# Side-chain replacements in a nanobody against an addiction module antitoxin

Target, an addiction module antitoxin from Gammaproteobacteria: MKSVPFKTSDHLKTRKDIVAYLNAALEDGEPAVLLEALRNVAQAKGGIAALAKTAGVSRESLYRTLSRRGNPKIDTVMALLRAMGLKLSIDQRKAA

Starting nanobody, numbered sequentially along the chain: EVQLVESGGGLVQAGGSLRLSCVASGITLRHSFMAWYRQPPGNERDWVATIQFSFIKYADSVKGRFTVSRDNAKNTLYLQMNSLEPEDTATYYCWDDRNKIWGQGTLVTVSS

Predicted structure:
Amino acid sequence: MKSVPFKTSDHLKTRKDIVAYLNAALEDGEPAVLLEALRNVAQAKGGIAALAKTAGVSRESLYRTLSRRGNPKIDTVMALLRAMGLKLSIDQRKAA
Amino acid sequence: EVQLVESGGGLVQAGGSLRLSCVASGITLRHSFMAWYRQPPGNERDWVATIQFSFIKYADSVKGRFTVSRDNAKNTLYLQMNSLEPEDTATYYCWDDRNKIWGQGTLVTVSS
């Protein structure tokens, strides 16, 4: 391949895309899926270290927390979303 | 070990439809960041569509005509191509961003 054809950041540039992406991860329902989605958004927005600075959390703790087996506290998730300019909202699931 | 194999290409008349498949082996596609690309003859590889979870994006040139889907039970990514135009003639490739691999490609030729 002549160019590096795929960069995740190319698809997570706008706030609209980031919101759709994170909501898609939440709809999957597995916590690990949300953590992966948060890592990908963080990388698209300048990296996990930059996000940690903005959110006021330890860089080392954030790397561990967003790892595949991480289990962030809810206040950490809220701080990360706030740092991204986002908020959680509650919506009704589709009827099963 | 890890492979992506595209199939379903062929010759089709303008206005027609084709469905491409990308079957993965050695990996599970369920959560992979996957994409379809195409390479028209004599040109560079162009992005067509991206999928991870239920997040899907399309290139403007194919929006409304192409649909990406995934069958996790068959570990297969699909590209449904409708209302095909001669400009859609290309070799189509799938890409798995987790493992940084391409499939071998499948040729689609759209005749006038």

All structures and binding outcomes here were computed predictions, not measurements.

## F55N

F55N sharply reduced predicted binding. In the starting nanobody, the phenylalanine in CDR2 lay against target L12, D17, A20 and Y21. With asparagine, the complex could not be modeled reliably, suggesting that a small polar amide was a poor substitute on this largely hydrophobic patch.

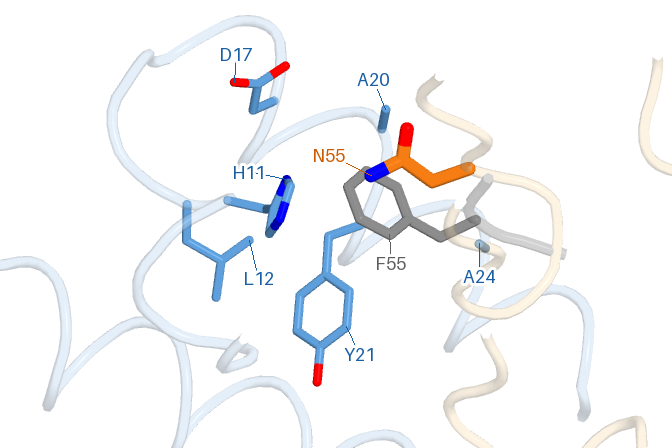
F55N near target L12, D17, A20 and Y21, with the old side chain gray, the new one orange and target residues blue. Only one of the repeated predictions is pictured each time, with dashes for its possible hydrogen bonds; a bond that most other predictions lack is treated as absent in the text.

## F53L

Computed binding went down with F53L. This CDR2 phenylalanine had covered the target's Y21, A24, A25 and V33, whereas leucine touched only A24 and D28. The binder also lost the contact from T50 to target H11 and the hydrogen bond from Q52 to target E36. Leucine was hydrophobic but apparently lacked the ring's reach.

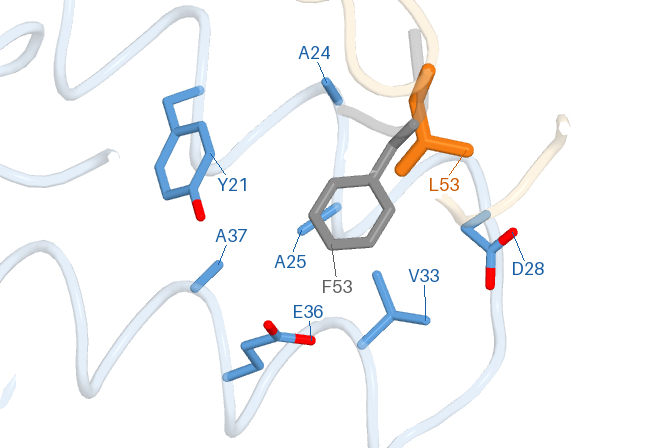
F53L among target Y21, A24, A25, D28 and V33.

## F55G

F55G was predicted to weaken binding greatly. Glycine removed the side chain that had contacted target L12, D17, A20 and Y21, and no dependable binding geometry emerged. The lost packing was a likely cause, perhaps compounded by a more flexible loop.

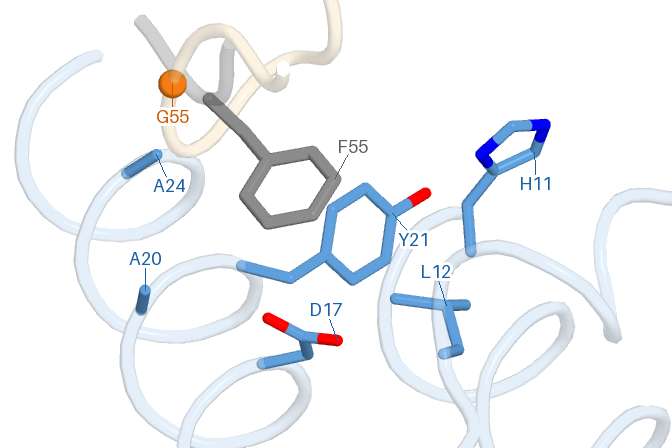
F55G, laid onto the parent's pose, near target L12, D17, A20 and Y21.

## D97E

Predicted binding improved with D97E. The CDR3 aspartate had rested on target F6, while the longer glutamate only grazed F6, K7 and T8. Nearby, binder Y37 gained a hydrogen bond to the backbone of target F6, and binder W47 met that residue's ring. Binder A35 and F33 left F6, with F33 also giving up target Y21 and gaining H11.

The benefit may have come from this rearrangement around the target's N-terminal segment, since glutamate itself made little contact. The variant became the parent sequence.

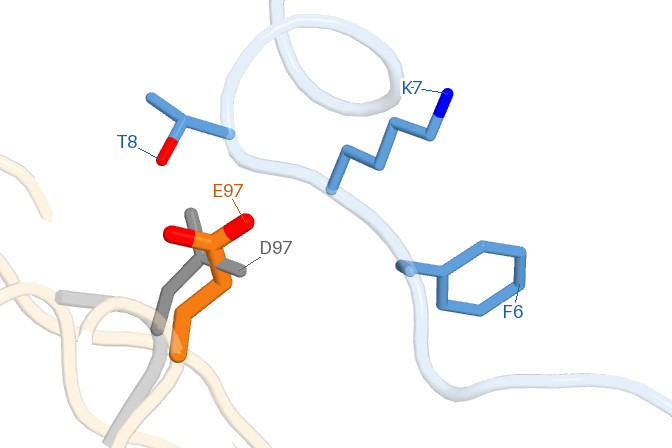
D97E beside target F6, K7 and T8.

## F53Y + I56T

The CDR2 pair F53Y + I56T was predicted to strengthen binding. Tyrosine kept the ring's contacts with target Y21, A24, A25 and V33 and added a hydrogen bond to E36. Binder S54 also gained a hydrogen bond to target E27, and binder K57 settled against H11. Neither residue at position 56 touched the target consistently.

The new hydroxyl offered a plausible explanation, but an indirect effect of threonine could not be excluded. Both replacements joined D97E in the parent sequence.

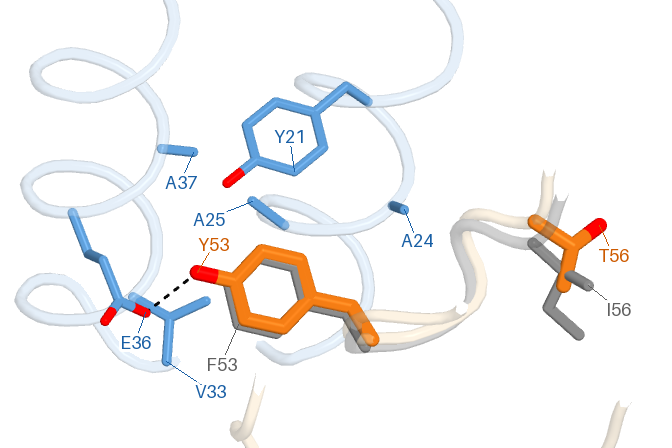
F53Y + I56T, with target Y21, A24, A25, V33 and E36.

## F33N + T50Q

F33N + T50Q lowered computed binding. In CDR1, asparagine exchanged the phenylalanine's packing on target K7, T8 and H11 for a contact with F6 and a hydrogen bond to T8. In CDR2, glutamine touched target F6 and H11 but lost threonine's hydrogen bond to H11.

Binder E97 gained a hydrogen bond to the backbone of target T8, while binder K57 stopped packing on H11. A looser hold on that histidine may have outweighed the gains, although neither replacement was tested alone.

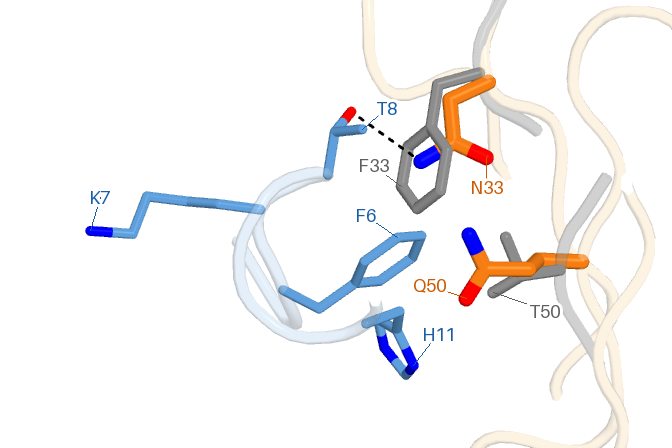
F33N + T50Q around target F6, K7, T8 and H11.

## F55I

Predicted binding fell steeply with F55I. As with asparagine and glycine, the modeled complex was too uncertain to assign contacts. Isoleucine preserved hydrophobicity, so the patch formed by target L12, D17, A20 and Y21 seemed to require the size and flat shape of phenylalanine as well.

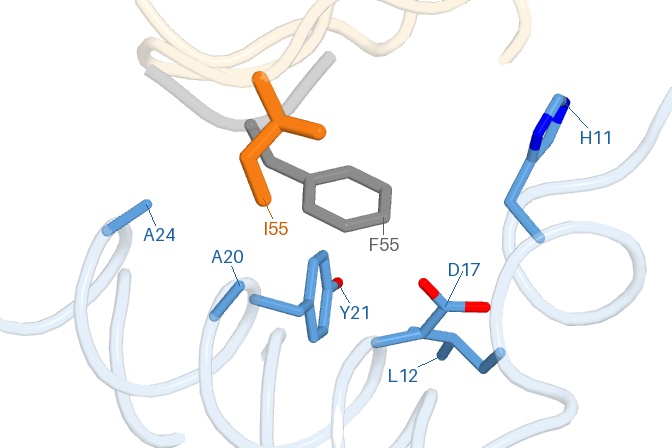
F55I near target L12, D17, A20 and Y21.

## N99R

N99R left predicted binding essentially unchanged. Neither side chain at this CDR3 position made lasting contact with the target, so the added charge had no evident partner. Binder E97 gained a contact with target K7, and binder S54 lost its hydrogen bond to E27. The parent sequence kept asparagine.

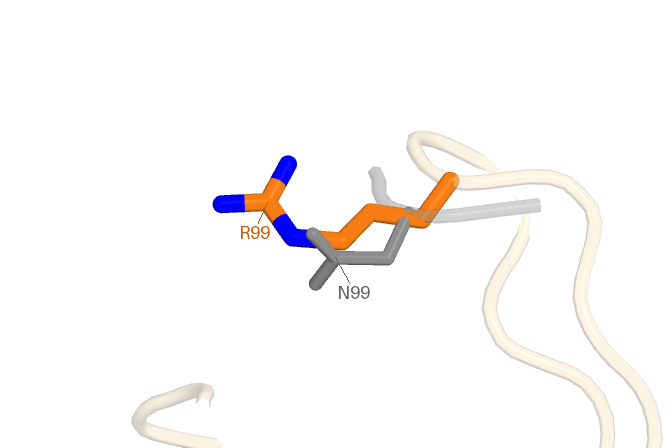
N99R, with no target residue close enough to be drawn.

## Y53D

Computed binding dropped substantially with Y53D. Aspartate retained none of the tyrosine's contacts with target Y21, A24, A25, V33 and E36, and binder F55 lost touch with target L12. A short carboxylate was probably unable to cover the hydrophobic surface and may have been repelled by the target's nearby acidic residues.

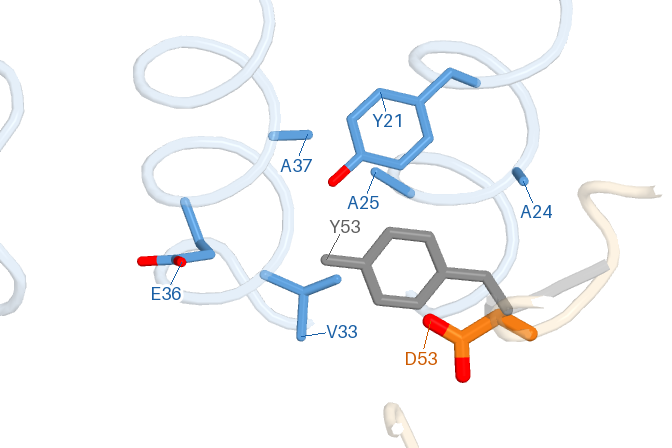
Y53D near target Y21, A24, A25, V33 and E36.

## Y53T + F55Y

Together, Y53T + F55Y greatly reduced predicted binding. The nanobody shifted, and threonine contacted target A24, E27 and D28, keeping only A24 from the former site. Tyrosine at position 55 held target A20 and Y21 but missed L12 and D17. Losing one ring and adding a hydroxyl to the other could each have disturbed the fit, and their effects were not separated.

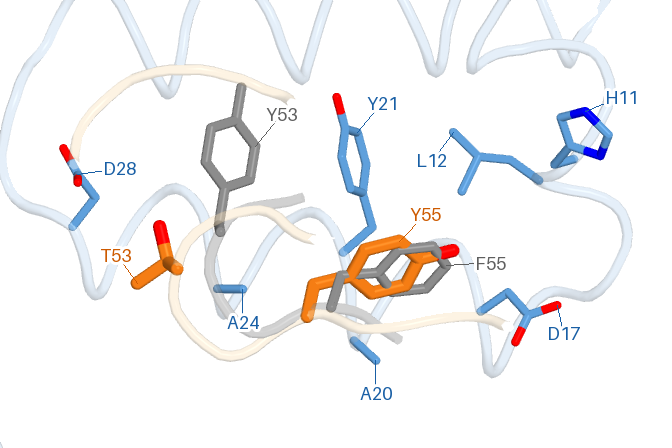
Y53T + F55Y with target L12, D17, A20, Y21, A24 and D28.

## Y53K

Y53K was predicted to weaken binding. In a shifted pose, lysine lay against target A24, E27 and D28, giving up the tyrosine's contacts with Y21, A25, V33 and E36. Binder F33 moved from target T8 and H11 to Y21 and A24. Placing a positive charge near acidic residues apparently did not compensate for the missing ring.

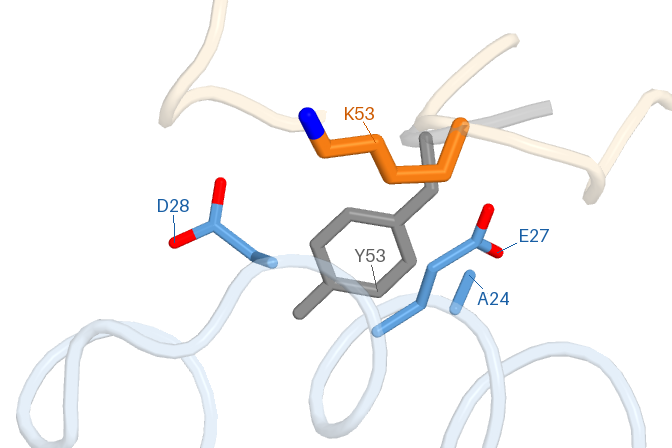
Y53K beside target A24, E27 and D28, with the parent laid onto the variant's pose.

## Y53H + R98L

Computed binding went far down with Y53H + R98L, and no trustworthy pose was obtained. Histidine put a smaller, more polar ring in place of tyrosine, while leucine in CDR3 could not reproduce arginine's salt bridge to target E36. Both original residues had bonded to that glutamate, and either loss could have contributed.

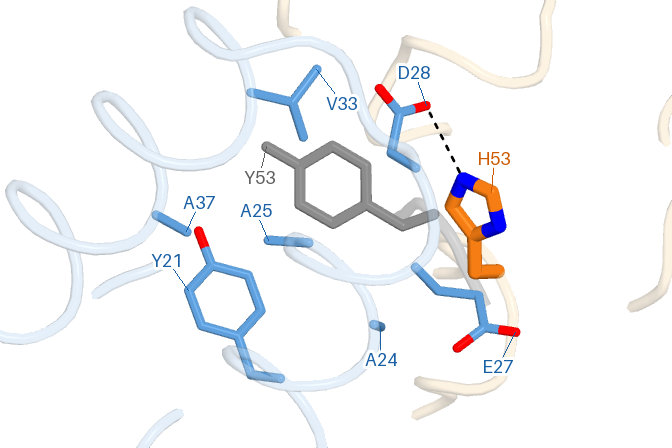
Y53H near target Y21, A24, A25 and V33.

## K57N

K57N reduced predicted binding. The CDR2 lysine had packed against target H11 and D17, donated a hydrogen bond to the H11 backbone and formed a salt bridge with D17. Asparagine only brushed these residues, suggesting that both length and positive charge mattered here.

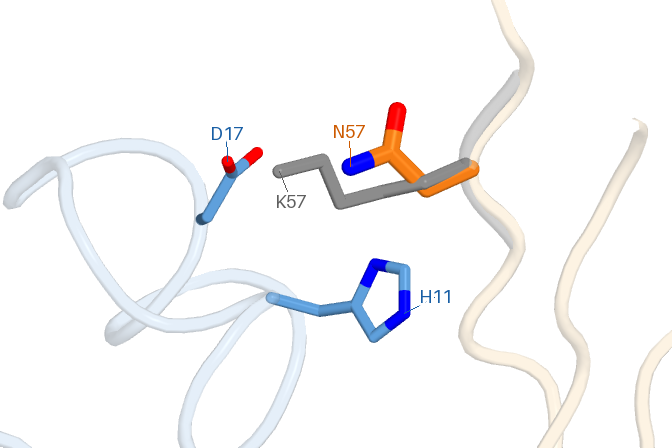
K57N beside target H11 and D17.

## Y53W

With Y53W, computed binding stayed about level. Tryptophan covered target Y21, A24, A25 and V33 and also packed against E36 and A37, but lacked tyrosine's hydrogen bond to E36. Binder H31 lost its contacts with target D28 and V33. The broader packing may have balanced these losses, and the parent sequence retained tyrosine.

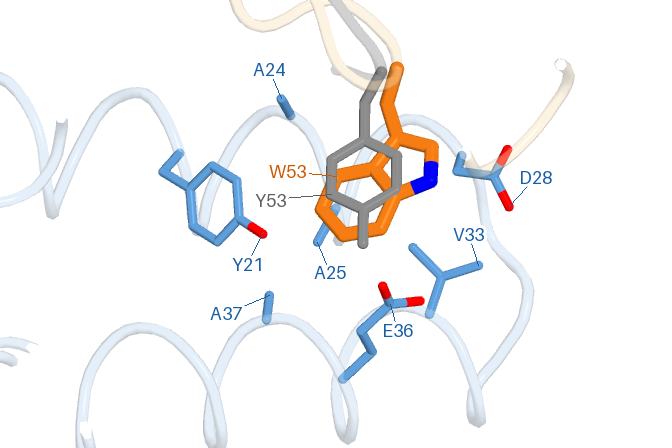
Y53W among target Y21, A24, A25, V33, E36 and A37.

## F33W + Y53L

Predicted binding declined with F33W + Y53L. Tryptophan kept target T8 and H11 and traded K7 for Y21. Leucine touched target A24, A25, D28 and V33 but lost Y21 and the hydrogen bond to E36. Leucine at position 53 had already been unfavorable alone and could have accounted for the decline, leaving the effect of tryptophan unresolved.

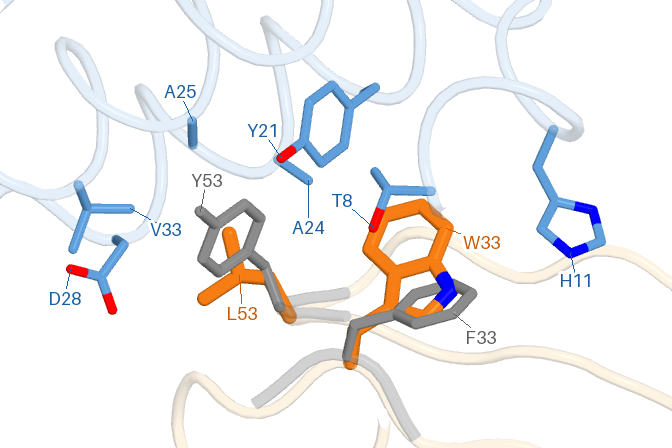
F33W + Y53L with target T8, H11, Y21, A24, A25 and V33.

## F33L

Computed binding went up with F33L. Leucine kept the phenylalanine's contacts with target T8 and H11 but dropped K7, and binder H31 packed less against target D28. A smaller hydrophobic side chain may have fitted more comfortably, although the contacts did not explain the gain. The replacement was carried forward.

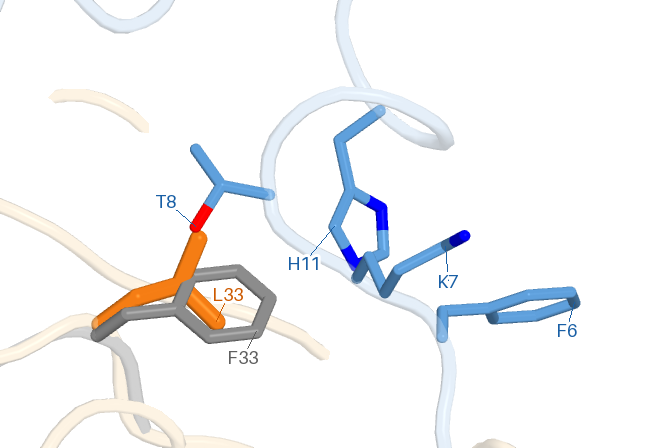
F33L beside target K7, T8 and H11.

## The resulting nanobody

The best design combined F33L + F53Y + I56T + D97E. Its predicted binding was greatly improved over the start, with moderate confidence in the modeled interface.

Final sequence: EVQLVESGGGLVQAGGSLRLSCVASGITLRHSLMAWYRQPPGNERDWVATIQYSFTKYADSVKGRFTVSRDNAKNTLYLQMNSLEPEDTATYYCWDERNKIWGQGTLVTVSS

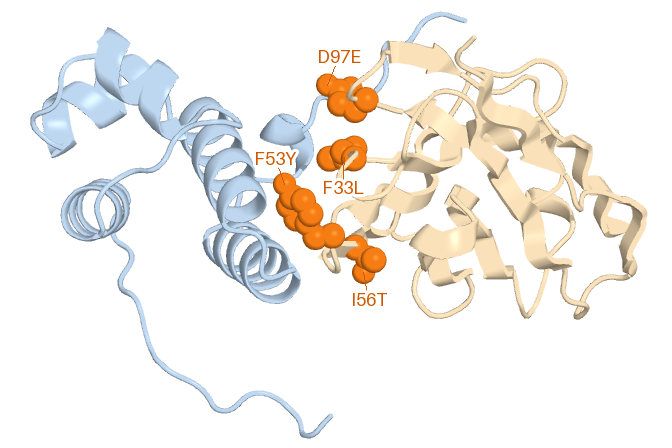
The whole final complex, with the target pale blue, the binder pale orange and side chains that differ from the start shown as orange spheres.

## What the predictions favored

The predictions favored a binder that set two CDR2 rings against the target's helical surface around Y21. Position 55 did best with phenylalanine, covering target L12, D17, A20 and Y21. Position 53 called for a large aromatic spanning target Y21, A24, A25 and V33, with tyrosine and tryptophan about equal.

Around this core, binder K57 supplied a long, positive side chain for target D17 and H11. Leucine was preferred at position 33, against target T8 and H11, and glutamate at position 97, possibly through an indirect effect. The final model also held binder T50's hydrogen bond to target H11 and salt bridges from binder R30 and R98 to target D28 and E36, though none was tested in isolation.

The replacements to avoid, according to the predictions, were small or aliphatic residues at position 55, nonaromatic residues at position 53, especially aspartate, and a short, neutral residue at position 57.